Tuning a minibinder against a mycobacterial core-binding domain

The target is a core-binding (CB) domain-containing protein from Mycobacterium.

Target sequence: MTVRVQRVDEGYRLGGDWEGLDSANAFLTHLAGRGFSAATVRAYAFDVANLARFLTERDVTLSEVQAPLVFDWIDWQGYAAPVGPSRAQLQPRR

Starting minibinder: SEAERFAERADRRSERRLDEAEREDEEGLRRALGESPELARLYRKLLKAVLALRIVRDIAQIARLAGEVPNPRVKKLMGDMAARARRIARL

Predicted complex (target, then binder):
Amino acid sequence: MTVRVQRVDEGYRLGGDWEGLDSANAFLTHLAGRGFSAATVRAYAFDVANLARFLTERDVTLSEVQAPLVFDWIDWQGYAAPVGPSRAQLQPRR
Amino acid sequence: SEAERFAERADRRSERRLDEAEREDEEGLRRALGESPELARLYRKLLKAVLALRIVRDIAQIARLAGEVPNPRVKKLMGDMAARARRIARL
Repeated sequence: MTVRVQRVDEGYRLGGDWEGLDSANAFLTHLAGRGFSAATVRAYAFDVANLARFLTERDVTLSEVQAPLVFDWIDWQGYAAPVGPSRAQLQPRR
Repeated sequence: SEAERFAERADRRSERRLDEAEREDEEGLRRALGESPELARLYRKLLKAVLALRIVRDIAQIARLAGEVPNPRVKKLMGDMAARARRIARL
């Protein structure tokens, strides 16, 4: 079971089996209601779906997320190593 | 250079992302959303996470364009952007 981005009449939502699903869909509904373009809402939906997969892998609920974990999430995606020592906390786990 | 041009644009994008995160405080969101305080807090948490991620994606692209040793200006811009991403995550 995975979190999926679904096109709906009024934008995009997440489907699947995730504890944060209702909160994520409220977020996407709010973005659409504020007049963000469909492409923008879609981009957010994919980012949140990706976050959901990360949190599920780490067994962390959405309410438990704090700033250090956000940087762990970014590292998990496999981006290139940062330039300079100020980015050490963004290093991916091994 | 290409790295400098991209870094300058990305730096301005990161300023706009920080401004957006600061404007979306919990009280303003509660008023605008008509939602419970809990849902407003979770909304803000999701917004901050995505905005910070987008800044770091730009930093990674700058690093790819600049190579192993970016010039001092590019390095400064990357540092400023990283500081903004950390600030967003703490809001």

All structures here are computed, and every verdict rests on a prediction of the interface, not on a measured affinity.

1. L46→R/R86→F/R90→F is predicted to diminish binding sharply, with no reliable pose for the complex. In the starting design, binder L46 on helix 3 rests against target F27, V48 and L62, while on helix 4, R86 leans on target F71 and R90 grazes A67. Putting a charge into the greasy patch around position 46 is the likeliest problem, though the three substitutions cannot be separated. The starting design remains the incumbent.

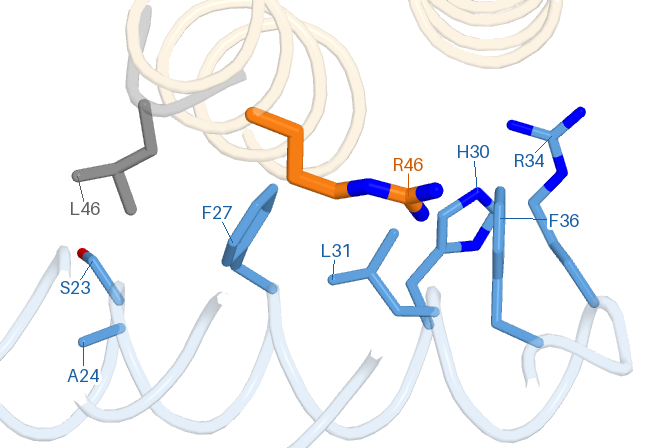
L46→R laid onto the earlier design's pose near target F27, H30 and L31, with the old side chain gray, the new one orange and target residues blue. Only one of the repeated predictions is pictured each time, with dashes for its possible hydrogen bonds; only those that persist from model to model count as bonds in the text.

2. With M78→I, the design is expected to be a much stronger binder. Neither side chain at this helix 4 position makes a lasting contact with the target, so the contacts don't explain the gain. Better packing within the binder is one possibility. This variant becomes the incumbent.

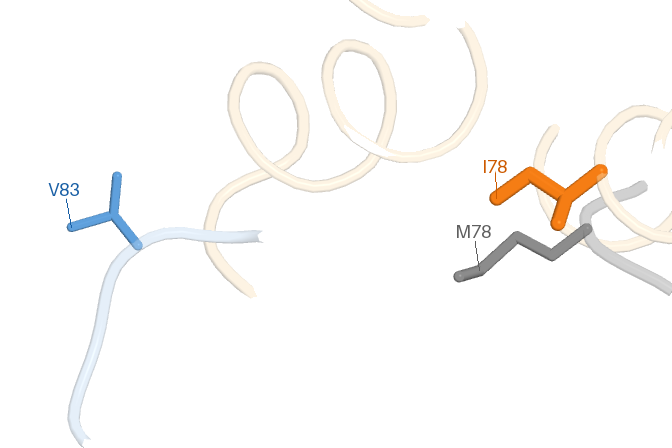
M78→I, shown with target V83.

3. L42→T leaves predicted binding about the same. The binder's leucine on helix 3 packs against target L62 and S63, whereas threonine only brushes S23 and L62. Losing that packing costs little, which suggests the site does not need a large hydrophobic side chain. The incumbent keeps L42.

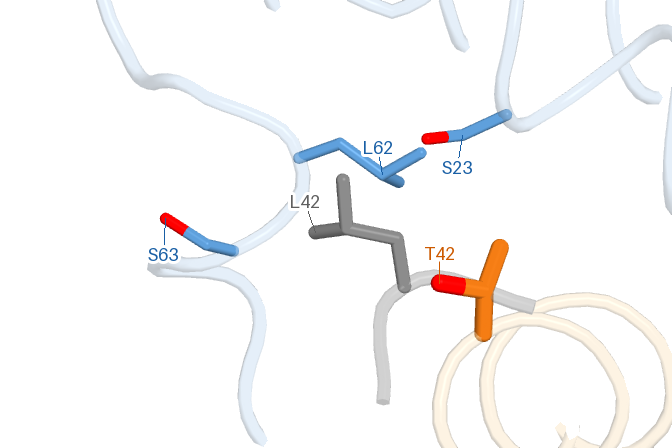
L42→T beside target S23, L62 and S63.

4. K45→R/A49→I/R57→L is expected to make a far weaker binder, and no convincing complex emerges. All three sit on helix 3. In the incumbent, K45 lies against target S63 and hydrogen-bonds to the backbone of V65, A49 fits against V70 and W73, and R57 forms a salt bridge with D47. Leucine cannot make that bridge, and the other two substitutions add bulk at close contacts, so any of them could be responsible.

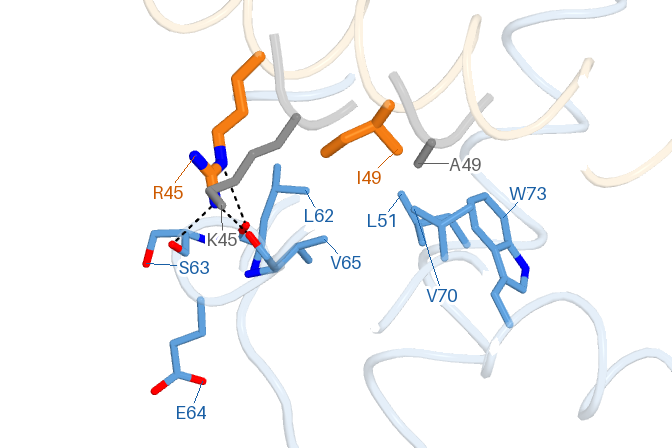
K45→R and A49→I among target L62, S63, V65, V70 and W73.

5. Y43→V is predicted to boost binding greatly. The tyrosine on helix 3 packs against target F27 and H30 and hydrogen-bonds to the histidine, while valine sits against A26 and F27. Other binder residues gain contacts: E24 hydrogen-bonds to target H30, L29 packs against it, and L39 meets target S23. Removing the large ring seems to let the surrounding surfaces settle together, more than repaying its lost hydrogen bond. The new incumbent carries V43 and I78.

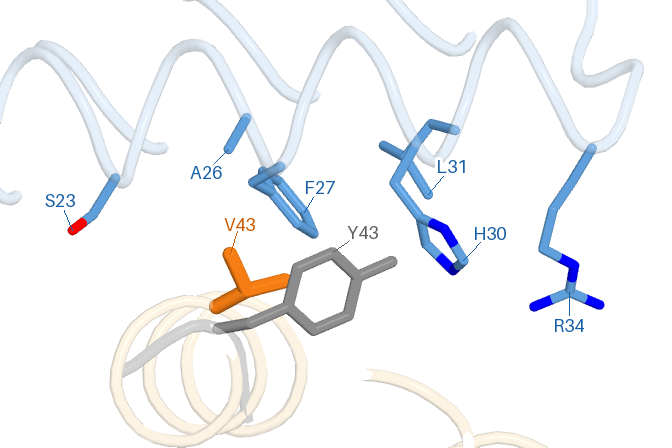
Y43→V next to target A26, F27 and H30.

6. L33→W gives what is expected to be a weaker binder. On helix 2, the leucine only skims target A26 and H30. Tryptophan packs against both and against T29, but the salt bridge from binder E20 to target R34 disappears. The ring may win its extra contact by nudging its neighbors out of place, so the added surface brings no net benefit.

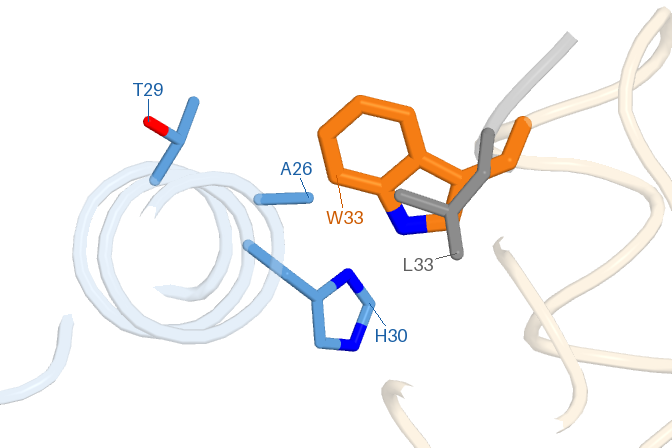
L33→W against target A26, T29 and H30.

7. A85→I is predicted to diminish binding. Both side chains at this helix 4 position pack against target F71. With isoleucine, binder R86 loses its own contact with F71, while binder V56 gains one with target Y79. That exchange does not clearly explain the decline, though the branched side chain may fit less comfortably against the ring. A85 stays.

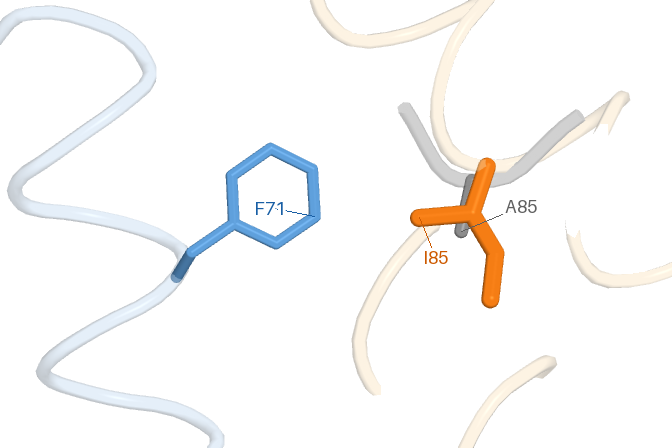
A85→I beside target F71.

8. After V43→M, the design is expected to be a much weaker binder. Methionine keeps the valine's contacts with target A26 and F27 and also reaches S23, which binder L46 stops touching. Binder E20 swaps its salt bridge with target R34 for a hydrogen bond to Y44, and binder L51 also meets that tyrosine. Since valine outperforms both tyrosine and methionine, position 43 appears to suit a compact side chain that leaves its neighbors room.

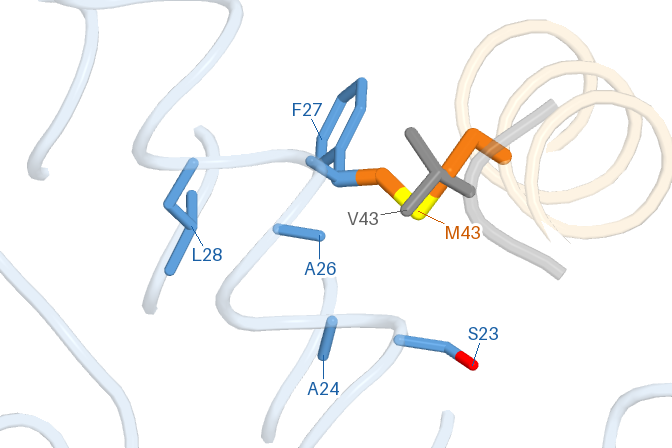
V43→M near target S23, A26 and F27.

9. L33→E is predicted to diminish binding severely. The leucine's light touch on target A26 and H30 gives way to no lasting contact, and new packing between binder K45 and target V65 does not compensate. The drop is large for so slight a contact. Given the tryptophan result, a medium-sized hydrophobic residue may help hold helix 2 in place.

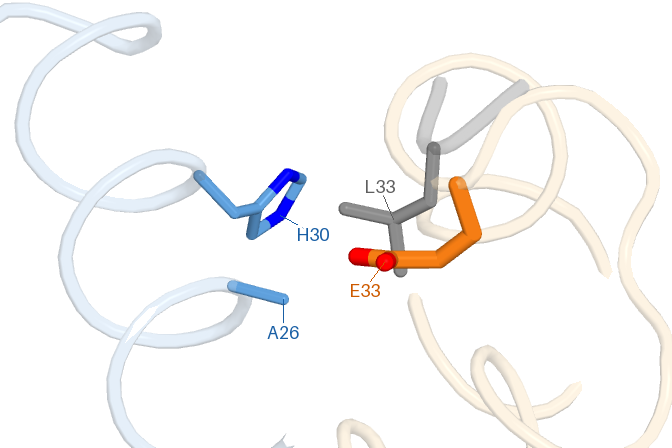
L33→E with target A26 and H30.

10. A60→E is expected to produce a far weaker binder, for which no dependable pose is found. The alanine on helix 3 lies just within reach of target Y79, in a loop. There may be too little room for a long side chain here, or no good way to keep its charge hydrated, but without a pose this remains a guess.

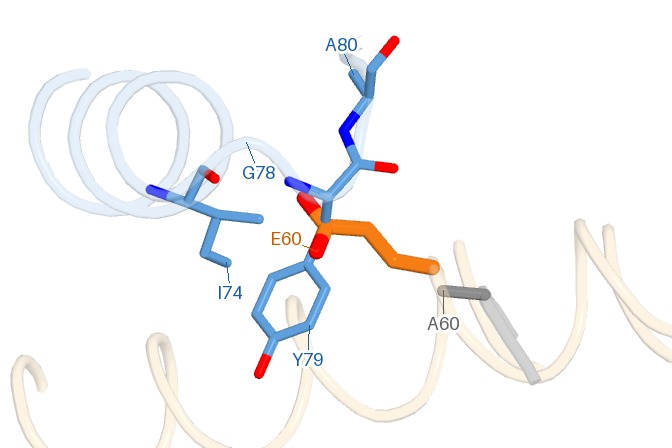
A60→E laid onto the earlier design's pose, near target I74, G78, Y79 and A80.

11. E24→P/L42→A/A60→Q is predicted to diminish binding heavily. From a binder loop, E24 forms a salt bridge with target R34 and both packs against and hydrogen-bonds to H30; proline keeps none of this. A42 only grazes target S23 and L62, where leucine packs against these and S63, and Q60 loses the faint contact with Y79. Binder V43 picks up target H30. Because trimming position 42 is tolerated in round 3, the other two substitutions are the likelier causes.

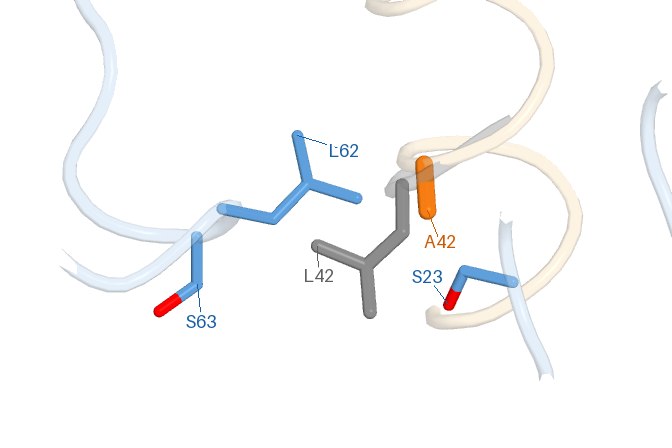
L42→A beside target S23, L62 and S63.

12. With V50→W, a much weaker binder is expected, and the complex cannot be placed reliably. The valine sits midway along helix 3, against target F27, Y44 and D47. Tryptophan would suit aromatic neighbors chemically, but it is probably too large for this central spot and would hold the helix off the target.

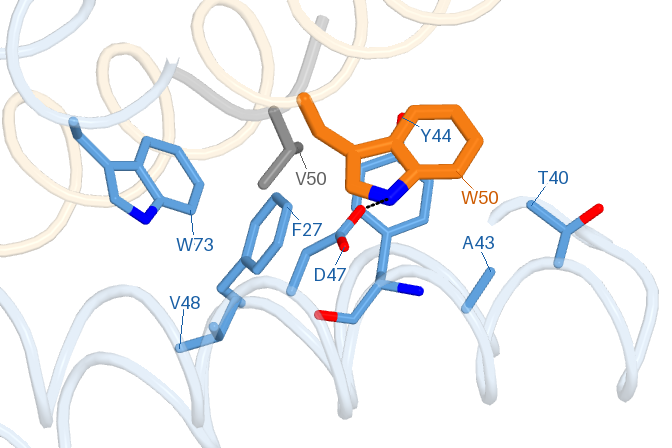
V50→W among target F27, Y44, D47 and W73.

13. E24→K/R64→K/A85→R is predicted to diminish binding by a wide margin. K24 loses the glutamate's interactions with target H30 and R34, K64 loses a glancing contact with V83, and R85 still packs against F71 as alanine does. Reversing the charge that pairs with target R34 is an obvious suspect and agrees with round 11. However, enlarging position 85 is also unfavorable in round 7, so the blame may be shared.

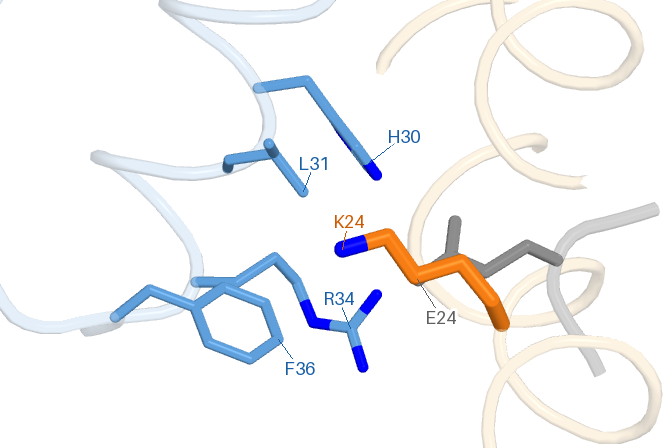
E24→K near target H30, R34 and F36.

14. The E38→R/K45→Y/A49→V variant is expected to be a far weaker binder and has no trustworthy pose. On the incumbent's helix 3, E38 only brushes target S63, K45 hydrogen-bonds to the backbone of V65, and A49 nestles against V70 and W73. As in round 4, the lysine is replaced and the alanine enlarged together, so their effects remain entangled.

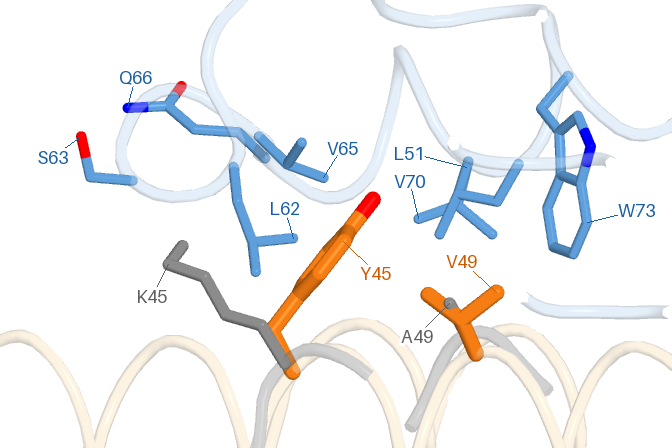
K45→Y and A49→V laid onto the earlier design's pose, near target S63, V65, V70 and W73.

15. K45→I on its own is predicted to diminish binding markedly. Isoleucine packs against target V65 but cannot donate the lysine's hydrogen bond to that residue's backbone, and it no longer rests on S63. Binder R41 gains a hydrogen bond to the backbone of target S63, which is not enough. With arginine and tyrosine also appearing only in poor variants, the site seems to favor lysine's slim chain and terminal amine.

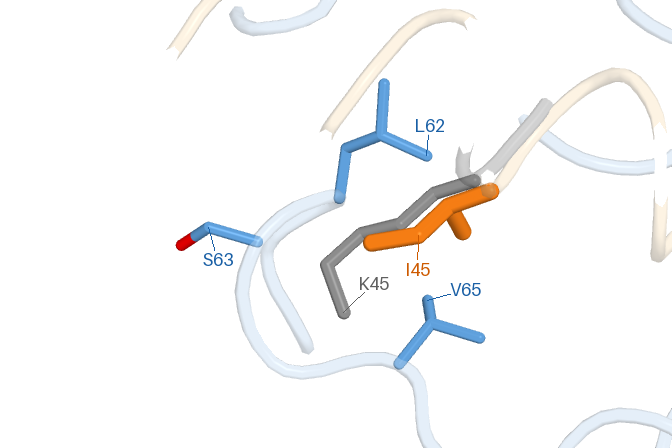
K45→I beside target L62, S63 and V65.

16. A32→G/L46→A/E68→D is expected to yield a much weaker binder, with no credible pose. Binder A32 on helix 2 skims target H30, and E68 in a loop has no lasting contact, whereas L46 packs against target S23, A24, F27 and L62. Alanine would leave much of that pocket empty, which, like round 1, points to leucine as an anchor. Glycine may also loosen helix 2.

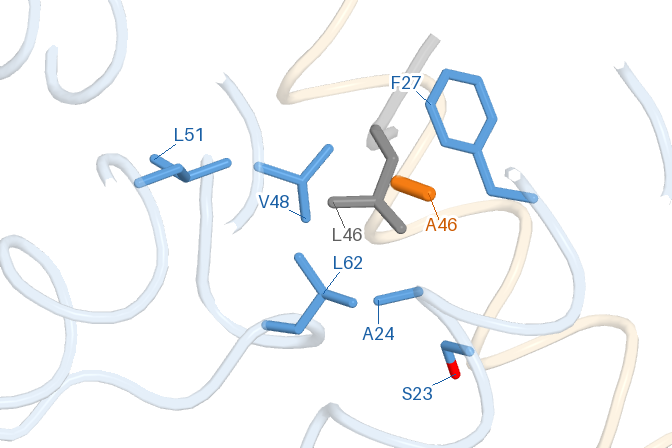
L46→A laid onto the earlier design's pose, among target S23, A24, F27 and L62.

17. L42→N/A52→M/A60→S is predicted to boost binding. All three lie on helix 3. N42 still packs against target L62, gives up S23 and hydrogen-bonds to S63. M52 packs against target V70 and F71, where alanine only grazes V70 and I74, and S60 keeps the light touch on Y79. Binder K45 gains packing on target V65, while R86 leaves F71. The new hydrogen bond and the fuller hydrophobic contact are both plausible contributors, but neither is isolated. All three substitutions join the incumbent.

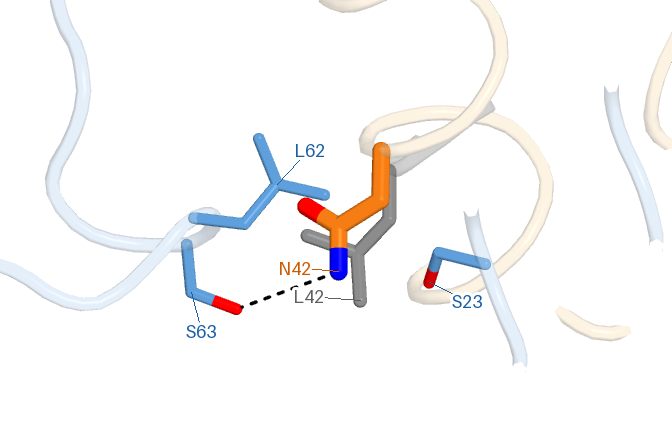
L42→N next to target S23, L62 and S63.

18. A49→I/M52→A/I78→M is expected to make a weaker binder. I49 extends the alanine's contact with target V70 to L51 and W73, A52 loses hold of V70 and F71, and position 78 still has no lasting contact. The pose shifts: binder K45 moves its packing from target V65 to L62, and binder L91 meets V65 and Q66. The larger residue at 49 may cause the shift, but the variant also undoes round 2 and part of round 17.

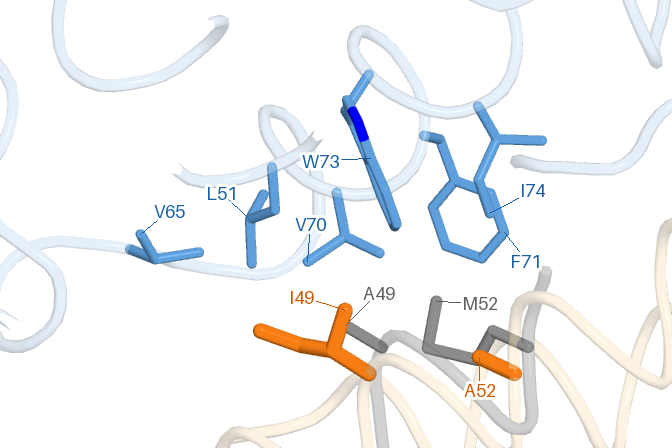
A49→I and M52→A among target L51, V70, F71 and W73.

19. L39→M/M52→I/A63→E makes little difference to predicted binding. On helix 3, M39 adds target D22 to the leucine's contacts with S23 and A26, and I52 adds I74 to the methionine's contacts with V70 and F71. E63 brushes target A81 and S86, where alanine has no lasting contact. Positions 39 and 52 seem to accept either hydrophobic option, although opposing effects could cancel. The incumbent is retained.

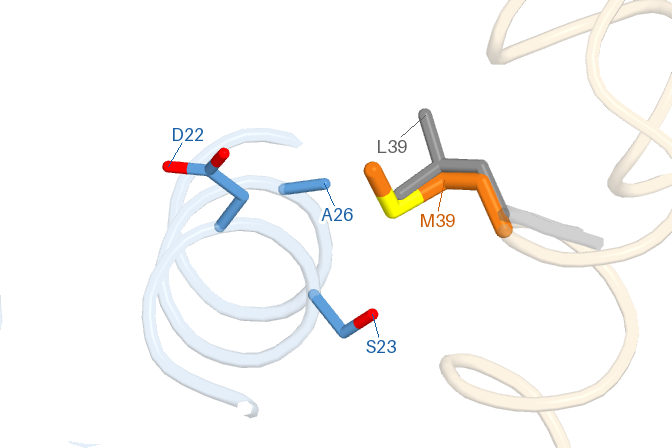
L39→M near target D22, S23 and A26.

The best design is the one from round 17, carrying L42→N/Y43→V/A52→M/A60→S/M78→I. It has a confidently modelled interface and is expected to be a much stronger binder than the start.

Final sequence: SEAERFAERADRRSERRLDEAEREDEEGLRRALGESPELARNVRKLLKAVLMLRIVRDISQIARLAGEVPNPRVKKLIGDMAARARRIARL

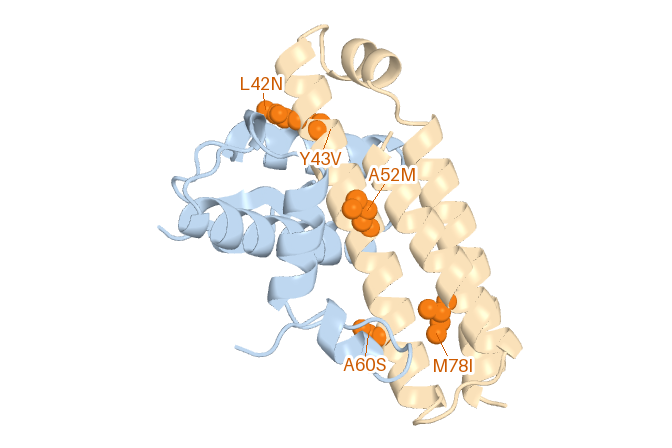
The whole final complex, with the target pale blue, the binder pale orange and side chains that differ from the start as orange spheres.

For this target, the predictions favor an interface carried by binder helix 3, with closely fitted hydrophobic side chains. That means leucine at 46 against target F27, V48 and L62, valine at 43 against A26 and F27, valine at 50 against Y44, and probably alanine at 49 against V70. Position 52 suits methionine or isoleucine against target V70 and F71. Binder L47, L53 and V56 extend the packing, though none is tested by substitution.

Around that core, the favored polar residues have specific partners: binder K45 with the target backbone at L62, S63 and V65, E24 with target H30 and R34, and R54 and R57 with target D47. Of these, only K45 is tested alone. Position 42 accepts a small polar residue, with asparagine able to bond to target S63. Away from the main contacts, the predictions prefer isoleucine at 78 and leucine at 33.

They argue against added bulk at binder positions 33, 43, 50 and 85, glutamate at 33 or 60, and replacing K45. Less directly, they also discourage shrinking or charging L46 and removing the acid at 24. Touching more of the target is not enough, since several larger side chains do so while predicted binding falls.